Target, the DUF86 domain-containing protein from Thermodesulfobacterium: MVYFIRARSYFKYVQDLLKDLHLYKTKPEEFRKKAREIFQTGLKALWSLSQITPPDHPPSFQEIWQKALESVDPEDQEVLLEAKKIVFSEDKEIDEVFNTLKNFSSVIQKTLKPIL

Starting antibody Fv, its heavy (H:) and light (L:) chains each numbered sequentially: VH: EVQLVESGGGLVQPGGSLRLSCAASGFTSKAYSTNWVRQAPGKGLEWVGEIRVLVDKSTTHYAESVKGRFTISRDDSKNSLYLQMNSLKTEDTAVYYCARIILYYDKEAGRLSYLAPWGQGTTVTVSS VL: DIVMTQTPLSLSVTPGQPASISCKSSQSLLFEDGKNFLNWVLQKPGQSPQRLIYEASNRDSGVPDRFSGSGSGTDFTLKISRVEAEDVGVYYCMQVLGLVTFGQGTKLEIK

Predicted starting complex, target first:
């Protein structure tokens, strides 16, 4: 059952990073770096649900992304798509990025609830 | 008490099909893994495939020897899992077990823990 | 796939004497949280398999304390301190880190 344990561990890290993200609102470069870390870690949480064996090499972003999309309910996929758009955008307001990541975290929590 | 019951075994000719069932009782977890494991006469245990269930989502994985011929599915209304076996071969002759891993958070231990019950098995014989 | 190799494949033991079974994995079964994802399973004659040991060293409920598991990473051992008649059967190591794989089994018989 290591795939569920790994998913839970990644999500705990997402929650920890998101809790402290407000501390970086006055440091836009650090804020955006942390926002991307939260997003990528959250995708790994969802991707872990489909892992076959421990990989001997890192998976590509495309592999992680596709499996993460498949892990959530269809109505929640838009939240993932919006998060992807926002965390790689340089022109979005910090508060908008923060709120988008809160919604993203909520979708992961909903998806992982039975193992939390 | 968690119990698993396999059913649907029988005698079938090569090239035929059969559907096994794994019915679960005594648990309500929405996060679990069920593994189909078989044992040919006089042989050891061989993993066949897995379904990983999280609420209403599932993913499946199969041993190379059965990939493309066997399919695991679920029926939420009956708390049951199925192993659909197509294009059966004589080497598929075995007792088929379902074994389930059920996740829960153990508050006393402060960690994620699991139960791992095995069913009693159902016999499949593939013979001309 | 993670390959599991058991030794010996057969073991004949005088009642009251100890027994030891080795299991080696092709990859480390030690997970990031310090747990080894290795189970020991016993199949008694005419019965379905049942788990004895989980996470390398934890006995399942109802398993006598003469059974003990040890090891970490790639090398694991199941020991029976004093073999009894009801201990006959086939012992399998089983990894649950990745897709499940089994050792070949060790048949325990009474001399």
């Amino acid at each position: 059952m290591v795939y569920f344990i790994r998913a839970r561990s990644y999500f705990k890290y997402v929650q920890d990073l998101l809790k402290d993200l407000h501390l970086y609102k006055t440091k836009p470069e650090e804020f955006r770096k942390k926002a991307r870390e939260i997003f990528q870690t959250g995708l790994k949480a969802l991707w872990s649900l489909s892992q076959i064996t421990p990989p001997d090499h890192p998976p590509s972003f495309q592999e992680i992304w596709q499996k993460a999309l498949e892990s959530v309910d269809p109505e929640d996929q838009e939240v993932l798509l919006e998060a992807k758009k926002i965390v790689f955008s340089e022109d979005k307001e910090i508060d908008e990025v923060f709120n988008t990541l809160k919604n993203f975290s909520s979708v992961i929590q909903k998806t992982l609830k039975p193992i939390l | 008490e968690v119990q698993l019951v396999e059913s649907g075994g029988g005698l079938v000719q090569p090239g035929g099909s059969l559907r096994l069932s794994c019915a679960a009782s005594g648990f309500t977890s929405k996060a679990y893994s069920t593994n189909w494991v078989r044992q040919a006469p006089g042989k050891g245990l061989e993993w066949v495939g897995e379904i990983r269930v999280l609420v209403d989502k599932s993913t499946t994985h199969y041993a190379e020897s059965v990939k493309g011929r066997f399919t695991i599915s679920r029926d939420d209304s009956k708390n049951s899992l199925y192993l659909q076996m197509n294009s059966l071969k004589t080497e598929d002759t075995a007792v088929y077990y379902c074994a389930r891993i059920i996740l829960y958070y153990d508050k006393e231990a402060g960690r994620l823990s699991y139960l791992a019950p095995w069913g009693q098995g159902t016999t499949v014989t593939v013979s001309s | 796939d993670i390959v599991m190799t058991q030794t010996p494949l057969s073991l004949s033991v005088t009642p009251g004497q100890p027994a030891s079974i080795s299991c080696k994995s092709s990859q480390s079964l030690l997970f990031e949280d310090g747990k080894n994802f290795l189970n020991w399973v016993l199949q008694k004659p005419g019965q379905s398999p049942q788990r004895l040991i989980y996470e390398a060293s934890n006995r399942d409920s109802g398993v006598p304390d003469r059974f003990s598991g040890s090891g970490s990473g790639t090398d694991f051992t199941l020991k029976i301190s004093r073999v009894e008649a009801e201990d006959v059967g086939v012992y399998y190591c089983m990894q649950v880190l990745g897709l499940v794989t089994f050792g070949q089994g060790t048949k325990l018989e009474i001399k």

Every structure and every change in binding described here is predicted by computation, not measured.

## Step 1: L:Gly98

Problem: L:Gly98, in CDR-L3, only grazes target Ile52 and Thr53. Is predicted binding gained or reduced with L:p.Gly98Gln?

Solution: Reduced. The variant cannot be placed on the target with confidence. Glutamine may be too bulky here, or the loop may need a backbone shape that favors glycine. The starting design remains the parent, the design on which the next edit is made.

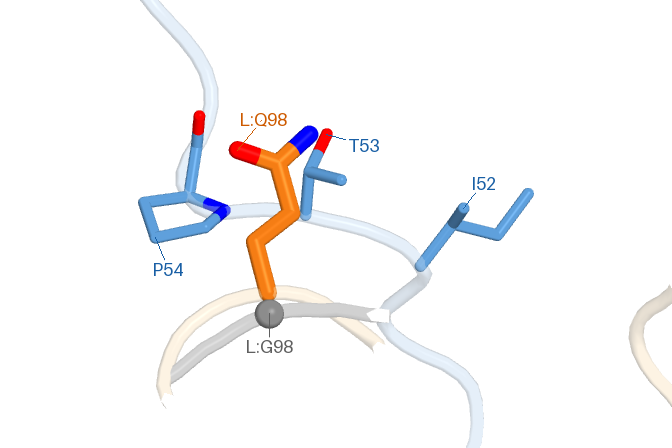
L:p.Gly98Gln laid onto the parent's pose, with the old residue gray, the new one orange, and target Ile52, Thr53 and Pro54 blue. Throughout, dashed lines are the polar contacts of just the one model drawn; some don't hold up in repeat predictions, and the text doesn't count them.

## Step 2: L:Leu97

Problem: Next door, L:Leu97 rests against target Val2. Is modelled binding impaired by L:p.Leu97Thr?

Solution: Yes, impaired, so the parent stands. No reliable bound arrangement emerges. Threonine is shorter and more polar than leucine, and probably covers the nonpolar valine less well.

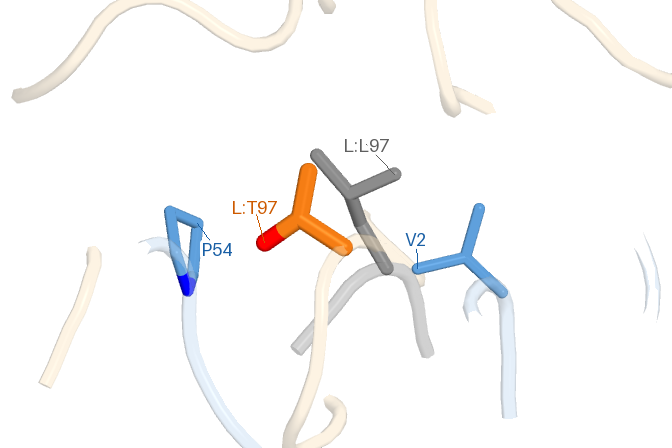
L:p.Leu97Thr with target Val2 and Pro54.

## Step 3: H:Tyr105

Problem: In CDR-H3, H:Tyr105 lies against target Arg8. Can you tell me whether H:p.Tyr105Trp improves or worsens predicted binding?

Solution: It worsens it, and tyrosine stays. The variant's position on the target is uncertain. Both rings can pair well with arginine in principle, so the trouble may be finding room for the larger indole.

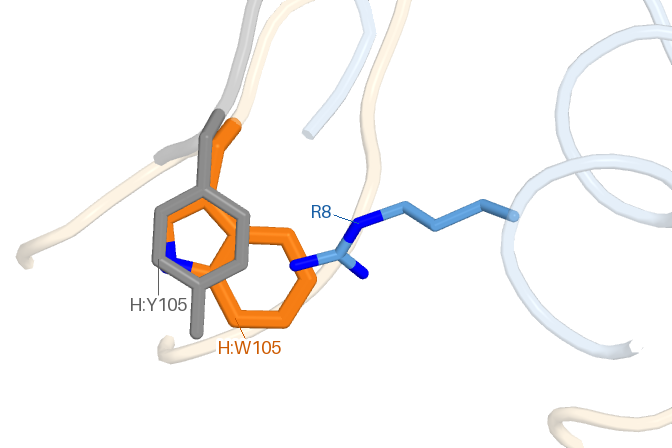
H:p.Tyr105Trp laid onto the parent's pose beside target Arg8.

## Step 4: L:Val96

Problem: L:Val96, in CDR-L3, makes faint contact with target Met1 and Val2. Judge the L:p.Val96Tyr variant: does computed binding drop?

Solution: Yes, it drops, and the edit is set aside. There is no dependable complex to read contacts from, but a tyrosine ring could crowd the target's N-terminus or the antibody's own loops.

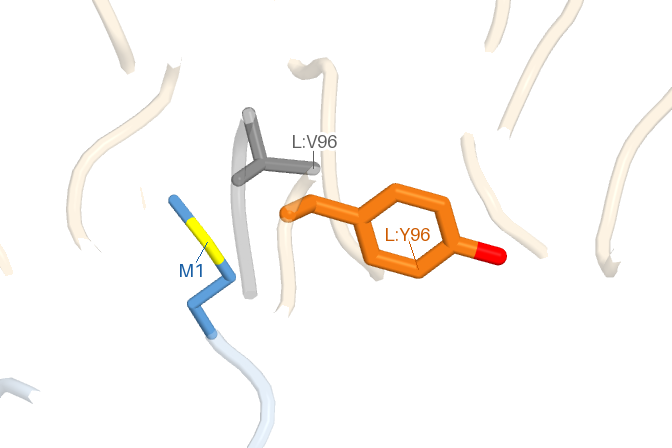
L:p.Val96Tyr near target Met1.

## Step 5: H:Val55

Problem: H:Val55, in CDR-H2, leans on target Pro114. Is predicted binding gained or reduced when H:p.Val55Gly removes the side chain?

Solution: Gained, by a large margin, and this variant becomes the parent. Glycine hardly reaches target Pro114, so direct contact does not explain the gain. Replacing a rigid, branched residue with a flexible one may let the loop settle more comfortably against the target.

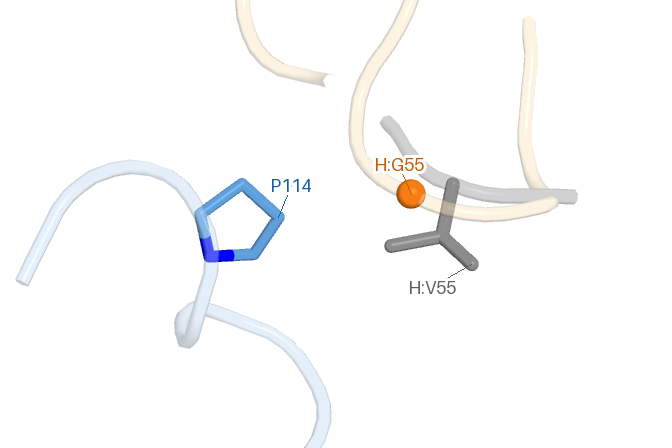
H:p.Val55Gly beside target Pro114.

## Step 6: H:Ser33

Problem: H:Ser33, in CDR-H1, forms a hydrogen bond with target Tyr3. Is modelled binding impaired by H:p.Ser33Ile?

Solution: Not at all; it's enhanced, and the edit is carried forward. Isoleucine packs against target Met1, while H:Leu112 gains packing with target Ile115 and L:Glu32 with target Arg6. In exchange, target Tyr3 loses its hydrogen bond to H:Glu50 and its packing with H:Arg52, and H:Leu103 leaves target Met1. Nonpolar cover for the target's hydrophobic N-terminus seems to outweigh those losses.

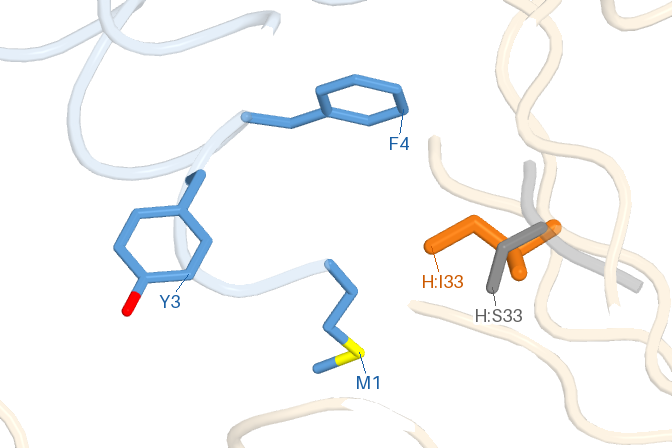
H:p.Ser33Ile with target Met1, Tyr3 and Phe4.

## Step 7: H:Lys57

Problem: H:Lys57, in CDR-H2, lies along target Ser71 and Val72 and hydrogen-bonds to the latter's backbone. Can you tell me whether H:p.Lys57Asn improves or worsens predicted binding?

Solution: Neither; it looks neutral, and lysine stays. Asparagine bonds to the backbone of target Ser71, plausibly an even trade. Elsewhere, H:Ile33 picks up target Tyr3 and Phe4, H:Arg52 hydrogen-bonds to that tyrosine, and L:Glu32 stops packing against target Arg6.

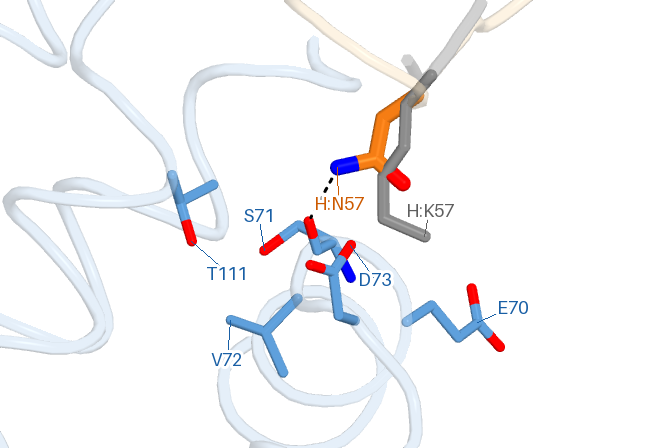
H:p.Lys57Asn with target Ser71, Val72 and their neighbors.

## Step 8: L:Leu97

Problem: Return to L:Leu97 and its contact with target Val2. Judge L:p.Leu97Tyr: does computed binding drop?

Solution: No, it holds steady, and the parent is unchanged. Tyrosine keeps target Val2, reaches target Pro54, and forms backbone-to-backbone hydrogen bonds with target Met1 and Val2. The shifts seen elsewhere in step 7 recur. Unlike threonine, tyrosine probably offers enough nonpolar surface to stand in for leucine.

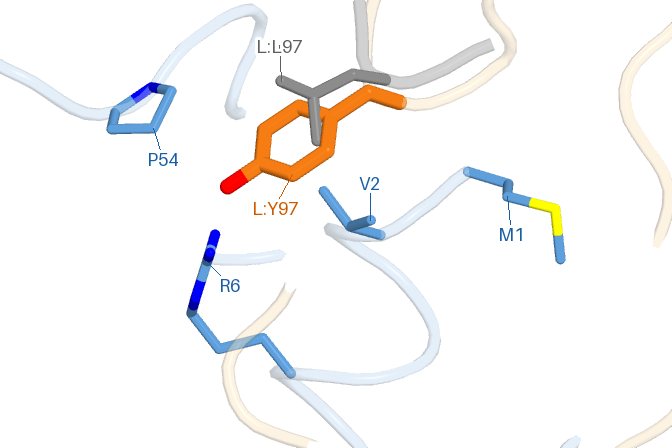
L:p.Leu97Tyr with target Met1, Val2, Arg6 and Pro54.

## Step 9: L:Leu97

Problem: The parent still has leucine against target Val2. Is predicted binding gained or reduced with L:p.Leu97Phe, a ring without the hydroxyl?

Solution: Neither; it's essentially unchanged, so leucine remains. Phenylalanine also touches target Val2 and Pro54. The heavy chain adds packing around target Tyr3 and Phe4, while H:Ile101 loses packing with target Met1 and L:Glu32 with target Arg6. Hydrophobic bulk appears to matter here more than exact shape.

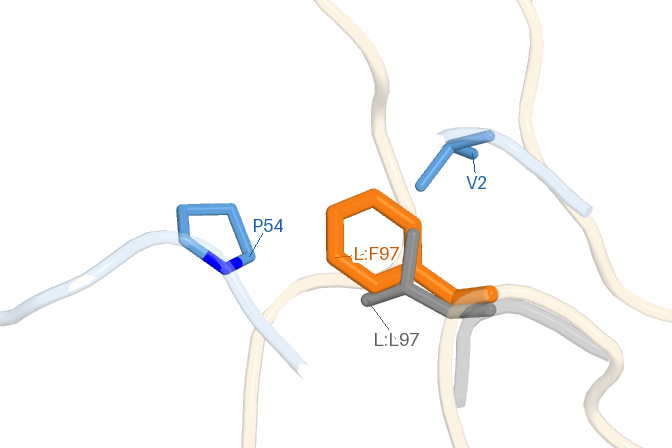
L:p.Leu97Phe with target Val2 and Pro54.

## Step 10: L:Lys35

Problem: L:Lys35, in CDR-L1, has no consistent contact with the target. Is modelled binding impaired by L:p.Lys35Arg?

Solution: Not at all; it's enhanced, giving a new parent. Arginine keeps the positive charge and just brushes target Ile5. The other contact changes match those of steps 7 and 8, which are neutral, so the contacts leave this gain unexplained.

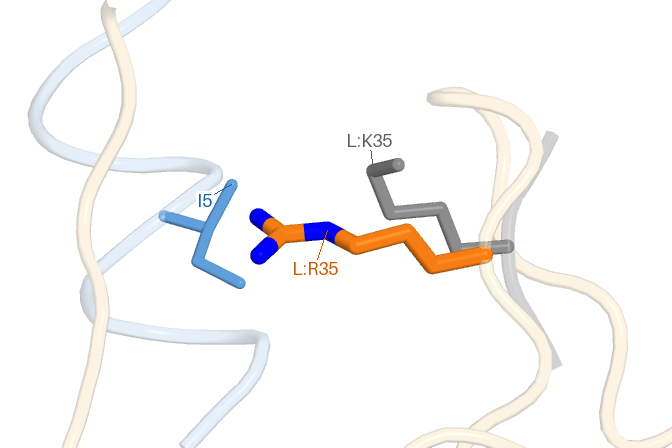
L:p.Lys35Arg near target Ile5.

## Step 11: H:Tyr32

Problem: H:Tyr32, in CDR-H1, scarcely meets target Phe4. Can you tell me whether H:p.Tyr32Gln improves or worsens predicted binding?

Solution: Neither; it looks neutral, and the edit is not kept. Glutamine makes the same marginal contact, which suggests that the ring contributes little to the interface.

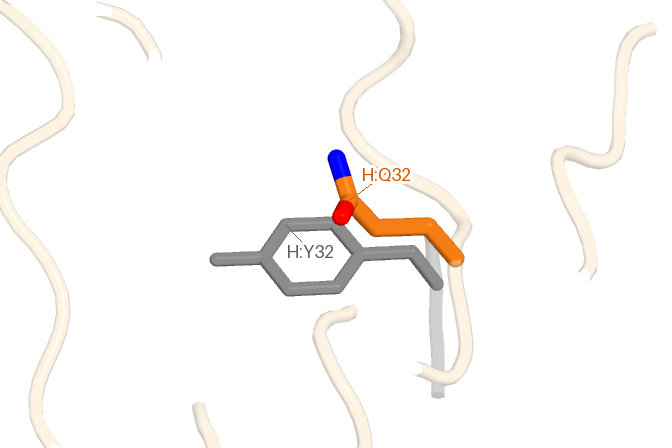
H:p.Tyr32Gln, with no target residue near enough to be drawn.

## Step 12: H:Ala31

Problem: H:Ala31, also in CDR-H1, sits against target Pro114. Judge H:p.Ala31Met: does computed binding drop?

Solution: Yes, it drops sharply, and alanine stays. Methionine touches target Phe4, Pro114 and Ile115. However, H:Leu54 loses target Leu112 and Ile115, and H:Arg52 loses its hydrogen bond to the backbone of target Leu49. The longer side chain probably displaces CDR-H2 from a patch that loop already fills.

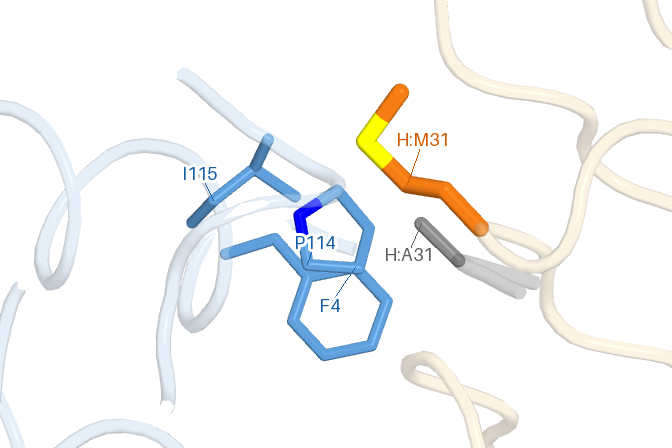
H:p.Ala31Met with target Phe4, Pro114 and Ile115.

## Step 13: H:Ala31

Problem: Take the same alanine, again beside target Pro114. Is predicted binding gained or reduced with the aromatic ring of H:p.Ala31Tyr?

Solution: Greatly reduced, so the parent stands. Tyrosine contacts target Pro114 and Ile115, but both H:Ile33 and H:Arg52 let go of target Tyr3. Together with methionine, this points to a tight space where extra bulk costs neighboring contacts.

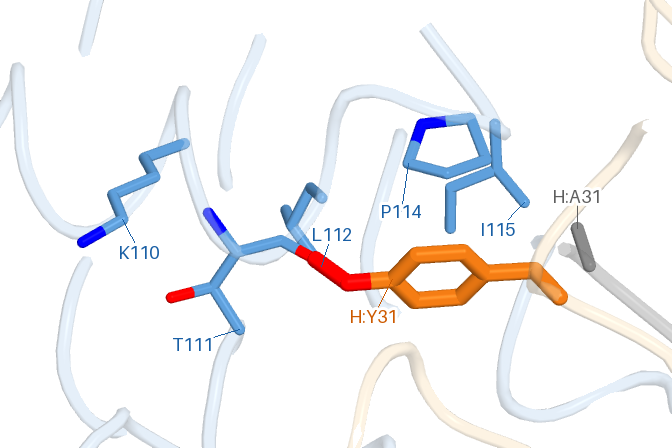
H:p.Ala31Tyr with target Pro114, Ile115 and nearby residues.

## Step 14: H:Tyr114

Problem: H:Tyr114, in CDR-H3, presses against target Met1. Is modelled binding impaired by H:p.Tyr114Ala?

Solution: No, it's preserved, though the parent keeps tyrosine. Alanine still touches target Met1, H:Leu103 joins it there, and H:Leu112 reaches target Phe4. These leucines may make up for the missing ring.

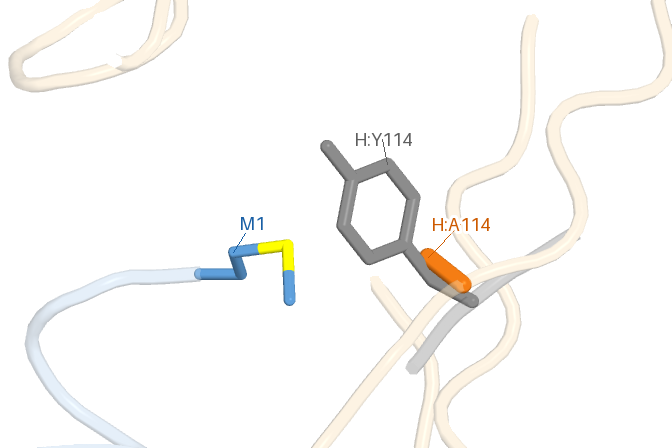
H:p.Tyr114Ala beside target Met1.

## Step 15: L:Phe31

Problem: L:Phe31, in CDR-L1, spans target Val2, Ile5 and Arg6. Can you tell me whether L:p.Phe31Leu improves or worsens predicted binding?

Solution: Neither; it looks neutral, and phenylalanine stays. Leucine holds target Val2 and Ile5 but not Arg6. Backbone hydrogen bonds appear from L:Val96 to target Met1 and from L:Leu97 to target Met1 and Val2. They may offset the contacts lost between H:Ile33 and target Met1 and between L:Phe37 and target Val2, along with the lost hydrogen bond from H:Arg52 to target Tyr3.

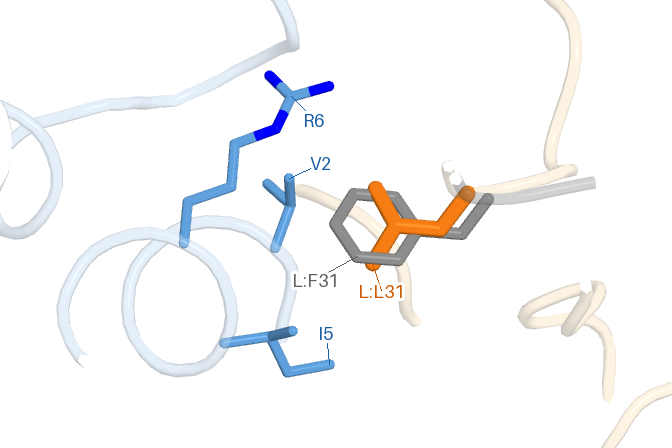
L:p.Phe31Leu with target Val2, Ile5 and Arg6.

## Step 16: L:Leu99

Problem: L:Leu99, in CDR-L3, nestles against target Ile52. Judge L:p.Leu99Val: does computed binding drop?

Solution: No, it holds steady, and the parent is retained. Valine keeps that contact, and the CDR-L3 backbone hydrogen bonds of step 15 appear again. A shorter aliphatic side chain seems sufficient.

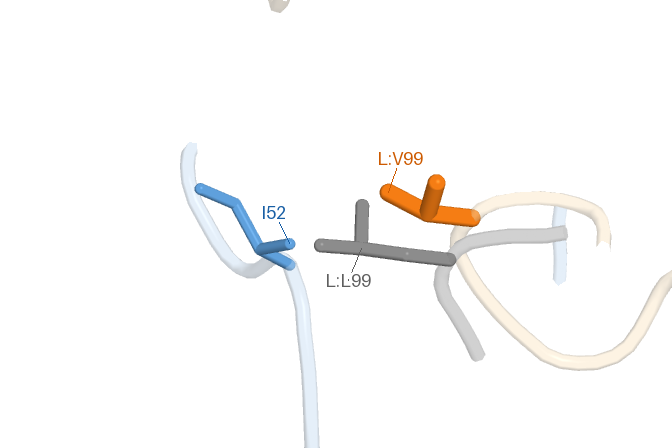
L:p.Leu99Val beside target Ile52.

## What the predictions favor

The highest-ranked design is the parent from step 10, H:p.Ser33Ile/H:p.Val55Gly/L:p.Lys35Arg. It is predicted to bind far better than the start, and its interface is modelled with confidence.

Its sequence: VH: EVQLVESGGGLVQPGGSLRLSCAASGFTSKAYITNWVRQAPGKGLEWVGEIRVLGDKSTTHYAESVKGRFTISRDDSKNSLYLQMNSLKTEDTAVYYCARIILYYDKEAGRLSYLAPWGQGTTVTVSS VL: DIVMTQTPLSLSVTPGQPASISCKSSQSLLFEDGRNFLNWVLQKPGQSPQRLIYEASNRDSGVPDRFSGSGSGTDFTLKISRVEAEDVGVYYCMQVLGLVTFGQGTKLEIK

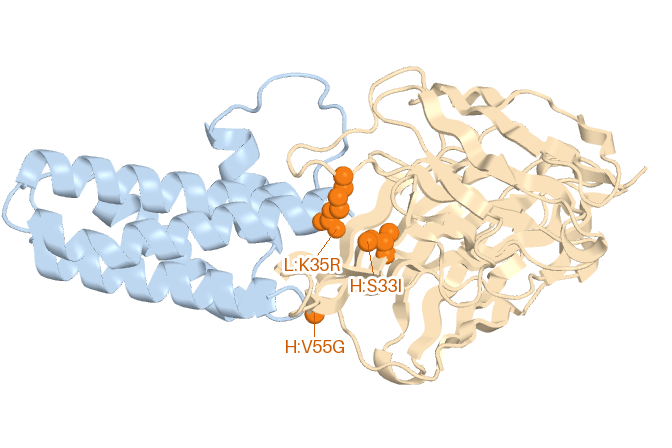
The whole final complex, with the target pale blue, the antibody pale orange, and the side chains that differ from the start as orange spheres.

The predictions favor hydrophobic cover for the target's N-terminus and first helix. H:Ile33 lies over target Met1, Tyr3 and Phe4 and outranks serine there. L:Phe31, L:Phe37 and L:Leu97 surround target Val2. Leucine or an aromatic ring serves at L:31 and L:97, whereas threonine at L:97 is disfavored. Against target Ile52, either leucine or valine suits L:99.

Near the target's C-terminus, H:Leu54 fills a patch formed by target Phe4, Leu49, Leu112, Pro114 and Ile115. Small residues are favored around it: alanine at H:31 and glycine at H:55.

Polar contacts complete the modelled interface. H:Arg52 hydrogen-bonds to target Tyr3 and to the backbone of target Leu49 and Gln51, and L:Glu32 forms a salt bridge with target Arg6, although neither antibody position is varied here. Lysine or asparagine at H:57 can bond to the target's backbone, and arginine is preferred to lysine at L:35 for reasons that remain unclear.

Above all, the predictions argue against bulk at H:31, where added contacts come with lost ones nearby. They also disfavor enlarging L:Gly98 to glutamine, L:Val96 to tyrosine or H:Tyr105 to tryptophan.